# A nanobody against a DUF2019 domain-containing protein

The target is a DUF2019 domain-containing protein from Hyphomicrobiales.

Target sequence: MTRTKLASMSVPQLVELFTAIGLNQYTARMGDDIAKYNRLFDEMTLVVGELQRRAGDQRSALIKLYDHPNIQVRLAAAKKTLALAPSQARQLIEAVAGSGQPVYAGDAGMCLWALDQGIFKPA

Starting nanobody, numbered sequentially along the chain: QVQLVESGGGLVQPGGSLRLSCAASGFTSSIYSMGWFRQDPGKEREFVAALIGSDGELAYADSVKGRFTISRDNAKNTLYLQMNNPKPEDTAVYYCARFEPDSTSYSGPPKEYWGQGTQVTVSS

All structures and binding outcomes here are computed predictions, not laboratory measurements.

## 1. p.Pro110Met

The binder's Pro110, in CDR3, rests against the target's Met110 and Trp113. Swapped into the starting design, our first incumbent, p.Pro110Met is predicted to impair binding severely. The mutant cannot be placed reliably on the target. Proline's compact ring restrains the backbone, and flexible methionine may fail to hold the loop in shape.

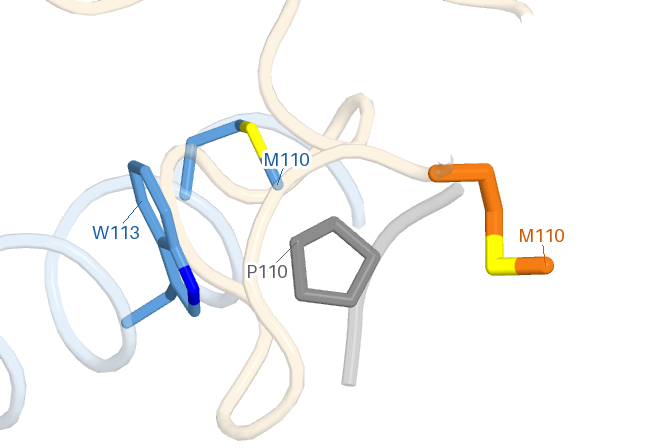
The p.Pro110Met mutant laid onto the earlier pose, with the old side chain gray, the new one orange and target Met110 and Trp113 blue. Dashes in these pictures mark polar contacts in a single prediction; the text follows the consensus of the predictions, so the two can differ.

## 2. p.Asp55Leu

In CDR2, Asp55 forms salt bridges with target Arg29 and Lys79, hydrogen-bonds to Tyr37 and lies against Tyr37 and Phe41, though the like-charged Asp107 is close. With p.Asp55Leu installed, the nanobody is expected to prove an inferior binder. Its position becomes uncertain. Leucine could suit the aromatic rings, but probably cannot compensate for the lost polar bonds.

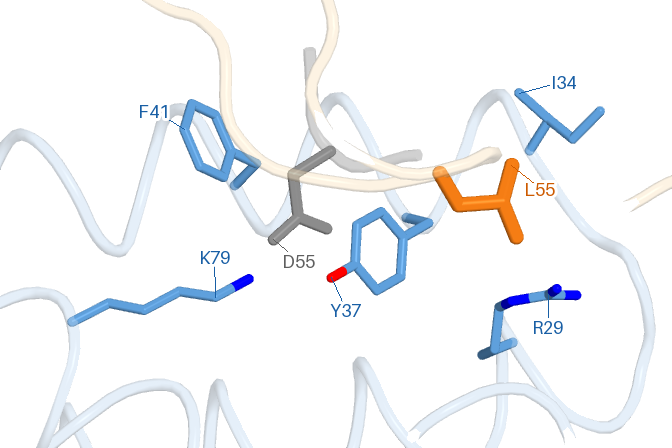
Replacement p.Asp55Leu near target Arg29, Tyr37, Phe41 and Lys79.

## 3. p.Phe99Tyr

Phe99 of CDR3 leans on the target's Trp113. The p.Phe99Tyr mutant should, by prediction, bind far less tightly than the incumbent. No dependable arrangement of the complex emerges. The only addition is a hydroxyl, which may lack room or a hydrogen-bonding partner in this nonpolar spot.

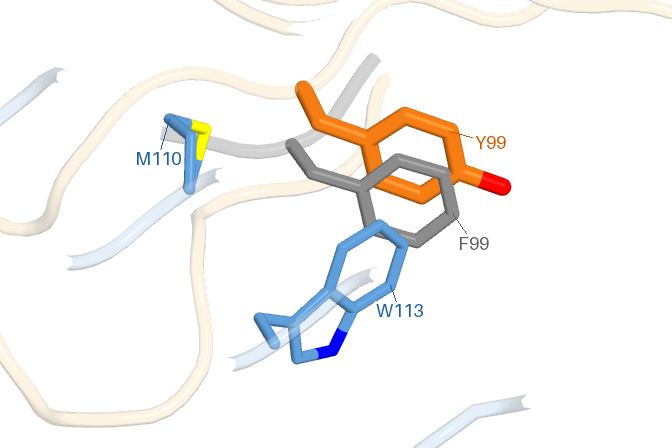
Replacement p.Phe99Tyr beside target Met110 and Trp113.

## 4. p.Ala59Arg

Ala59, in CDR2, touches Ile119 in a target loop. In modelled binding, the p.Ala59Arg mutant is greatly impaired. The model cannot settle on how it docks. A long, charged side chain is plausibly a poor fit where a methyl group meets a hydrophobic neighbor.

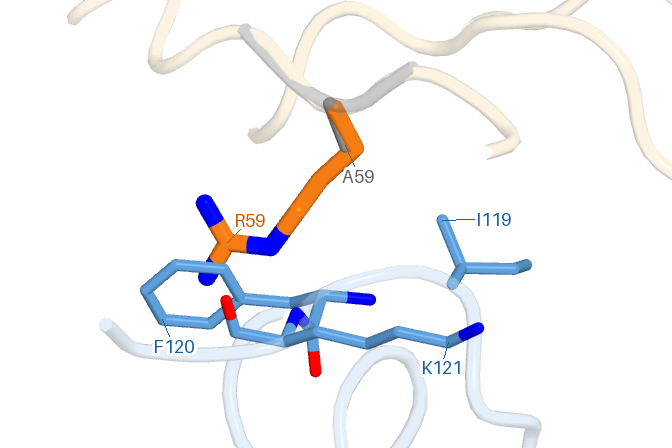
The p.Ala59Arg mutant laid onto the earlier pose, by target Ile119, Phe120 and Lys121.

## 5. p.Pro110Trp

The binder's Pro110, still against target Met110 and Trp113, now gives way to a large aromatic residue. There is reason to expect that p.Pro110Trp makes binding much weaker. Again no trustworthy pose appears. As with methionine, extra hydrophobic surface seems no substitute for proline's small size and rigidity.

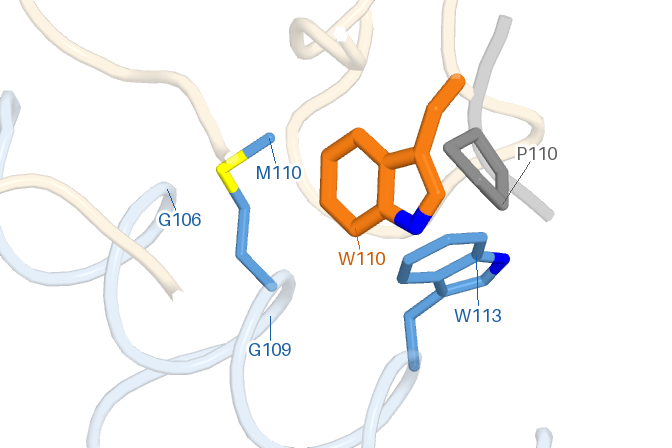
Replacement p.Pro110Trp near target Gly106, Gly109, Met110 and Trp113.

## 6. p.Pro101Tyr

Another CDR3 proline, Pro101, contacts Gly106 and Met110 on a target helix. Introduced into the incumbent, p.Pro101Tyr boosts predicted binding, and this mutant becomes the new incumbent. Tyr101 lies over target Gly109 and Met110. The binder's Ser33 gains contact with that methionine, while its Pro110 loses it. Glycine leaves the helix backbone exposed, probably offering a flat bed for an aromatic ring.

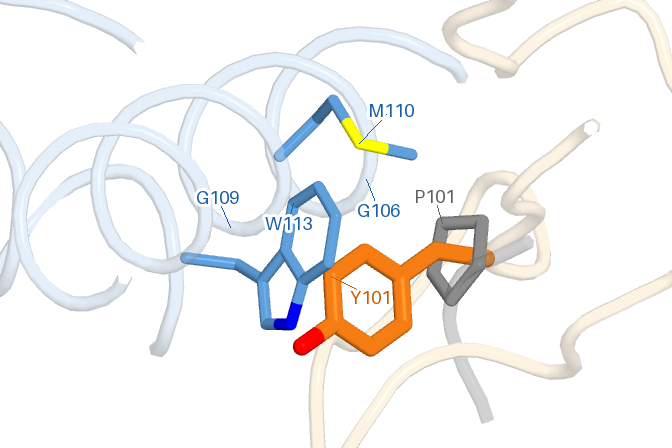
Replacement p.Pro101Tyr with target Gly106, Gly109, Met110 and Trp113.

## 7. p.Tyr106Lys

In the new incumbent, Tyr106 of CDR3 sits against target Ala97, Gly109 and Leu112. Carrying p.Tyr106Lys, the nanobody is predicted to be a poorer binder. Lysine only grazes target Ala105 and Gly106, although the binder's Pro110 regains target Met110. A slender, charged chain probably covers this uncharged surface less well than a broad ring.

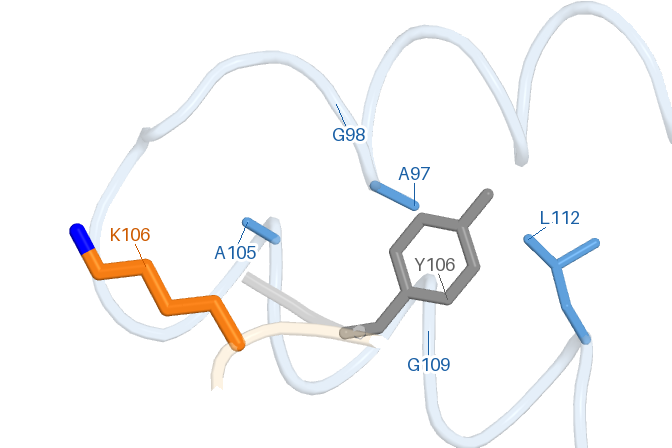
Replacement p.Tyr106Lys near target Ala97, Ala105, Gly109 and Leu112.

## 8. p.Pro110Tyr

The binder's Pro110 now rests on target Trp113 alone. The p.Pro110Tyr mutant is expected to bind much less tightly than the incumbent. Tyrosine finds no consistent partner, and the binder's Ser33 loses target Met110. Methionine, tryptophan and tyrosine all fare badly here, suggesting that proline helps shape the surrounding interface.

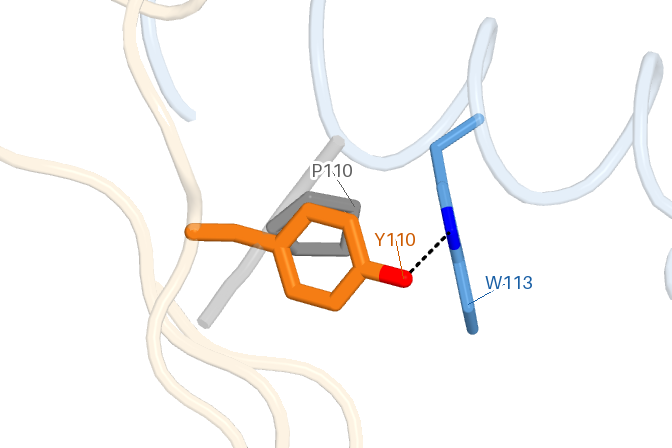
Replacement p.Pro110Tyr beside target Trp113.

## 9. p.Tyr32Phe

Tyr32, in CDR1, makes only glancing contact with target Met110. In predicted binding, the p.Tyr32Phe mutant is essentially unchanged, so the incumbent stays. Phenylalanine's contact is equally faint, and the binder's Pro110 again reaches target Met110. The hydroxyl apparently contributes little.

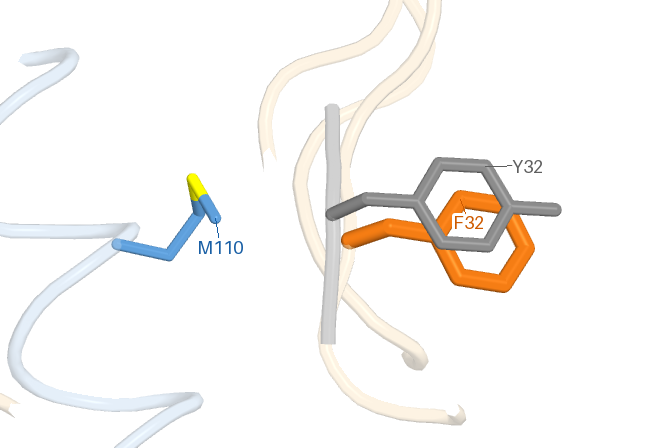
Replacement p.Tyr32Phe near target Met110.

## 10. p.Ile31Lys

Ile31 of CDR1 nestles against target Val103, Gly106 and Asp107. The model gives reason to expect that p.Ile31Lys makes binding far weaker. The mutant has no well-defined placement. Although lysine might in principle pair with Asp107, the branched, nonpolar fit of isoleucine seems to matter more.

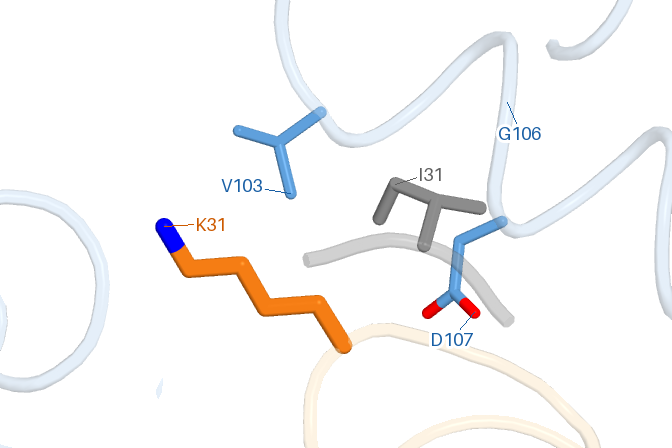
The p.Ile31Lys mutant laid onto the earlier pose, by target Val103, Gly106 and Asp107.

## 11. p.Ser33Thr

Ser33, also in CDR1, touches target Met110. Swapped into the incumbent, p.Ser33Thr is predicted to strengthen binding, and it is carried forward alongside p.Pro101Tyr. Threonine meets the same methionine, so the contacts alone do not explain the gain. Its extra methyl group may make the fit snugger.

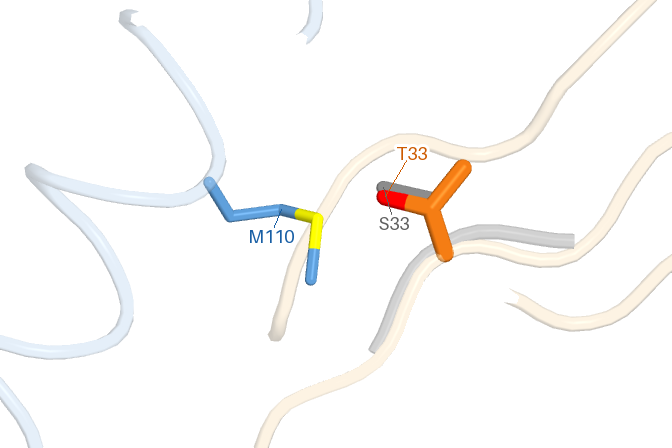
Replacement p.Ser33Thr against target Met110.

## 12. p.Pro109Trp

The binder's Pro109, in CDR3, just brushes target Trp113. With p.Pro109Trp in place, the nanobody is expected to prove a far inferior binder. The new ring lies against target Gln117, yet that contact does not translate into a predicted benefit. This proline may matter chiefly for the loop's conformation, or tryptophan may simply be too bulky.

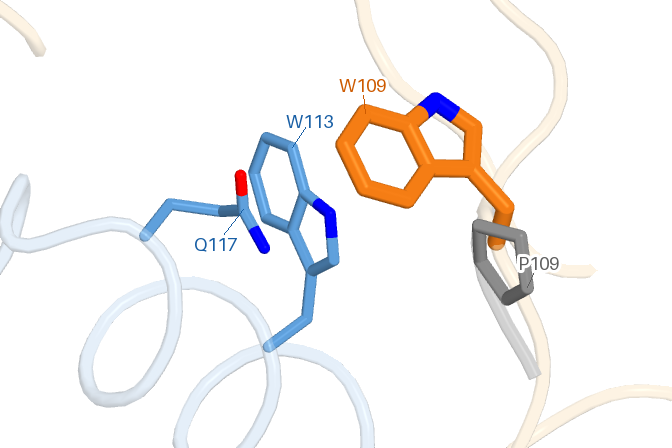
Replacement p.Pro109Trp near target Trp113 and Gln117.

## 13. p.Asp55Ala

The incumbent's Asp55 pairs with target Lys79, hydrogen-bonds to Tyr37 and contacts Tyr37 and Phe41, with Asp107 still nearby. According to the model, the p.Asp55Ala mutant should bind far less tightly than the incumbent. Alanine keeps only a nonpolar contact with Tyr37, and the binder's Glu57 loses a salt bridge to target Lys80. Together with the leucine result, this suggests that the carboxylate's bonds outweigh any repulsion from Asp107.

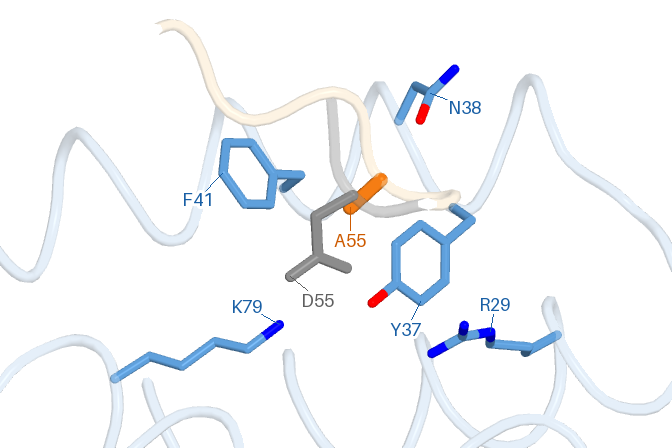
Replacement p.Asp55Ala among target Arg29, Tyr37, Phe41 and Lys79.

## 14. p.Tyr32Phe

This replacement returns, now next to the binder's Thr33, with Tyr32 still skimming target Met110. As far as computed binding goes, the mutant is about the same as the incumbent, which is retained. Phenylalanine also only skims the methionine, so the hydroxyl appears dispensable in both backgrounds.

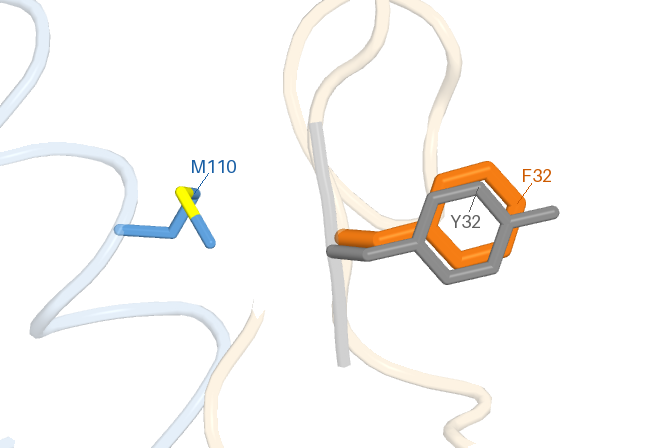
Replacement p.Tyr32Phe with target Met110.

## 15. p.Ile31Asn

The incumbent's Ile31 lies against target Val103 and Gly106. Prediction suggests that p.Ile31Asn makes binding much weaker. Asparagine touches Gly106 and hydrogen-bonds to its backbone, but no longer contacts Val103. As with lysine, a polar side chain seems a poor exchange for hydrophobic packing here.

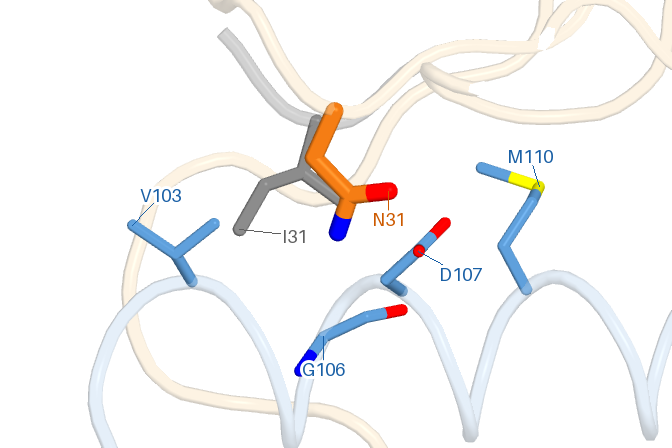
Replacement p.Ile31Asn near target Val103, Gly106, Asp107 and Met110.

## What the target asks of a binder

The best design is p.Ser33Thr + p.Pro101Tyr. It is predicted to bind far better than the starting nanobody, with a confidently modelled interface.

Final sequence: QVQLVESGGGLVQPGGSLRLSCAASGFTSSIYTMGWFRQDPGKEREFVAALIGSDGELAYADSVKGRFTISRDNAKNTLYLQMNNPKPEDTAVYYCARFEYDSTSYSGPPKEYWGQGTQVTVSS

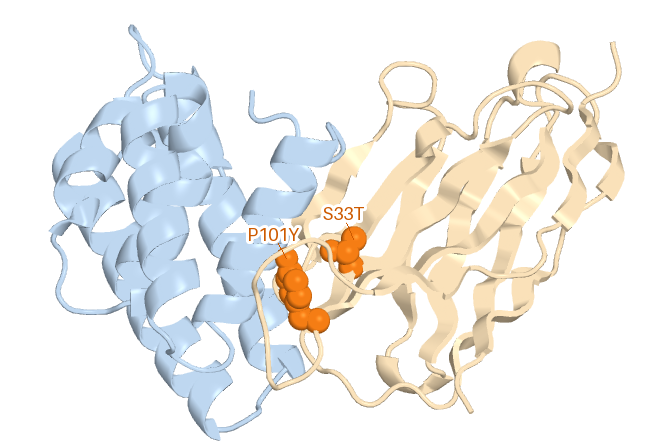
The final complex, with the target pale blue, the binder pale orange and the side chains changed by p.Ser33Thr + p.Pro101Tyr as orange spheres.

Along the target surface from Val103 to Trp113, the predictions favor close, largely nonpolar packing. The binder's Ile31 covers Val103 and Gly106, its Thr33 meets Met110, and its Phe99 and Pro110 rest on Trp113. Aromatic rings suit the glycine-bearing helix face. In the final model, the binder's Tyr101 lies on Gly109 and Met110 and hydrogen-bonds to the Gly109 backbone, while its Tyr106 lies on Ala105 and Gly106.

At the polar patch, the predictions favor an acidic residue at binder position 55, bonding to target Lys79 and Tyr37. The binder's Ser54 hydrogen-bonds to Arg29 and Asp107, and its Glu57 pairs with Lys80. Its Phe47, Ile52 and Ala59 gather around target Ile119. Of these supporting residues, only Ala59 is tested.

The predictions disfavor polar or charged side chains at binder position 31, long basic ones at 59 and 106, a hydroxyl on Phe99, nonpolar substitutes for Asp55, and bulky replacements for Pro109 or Pro110. Position 32 accepts tyrosine and phenylalanine about equally.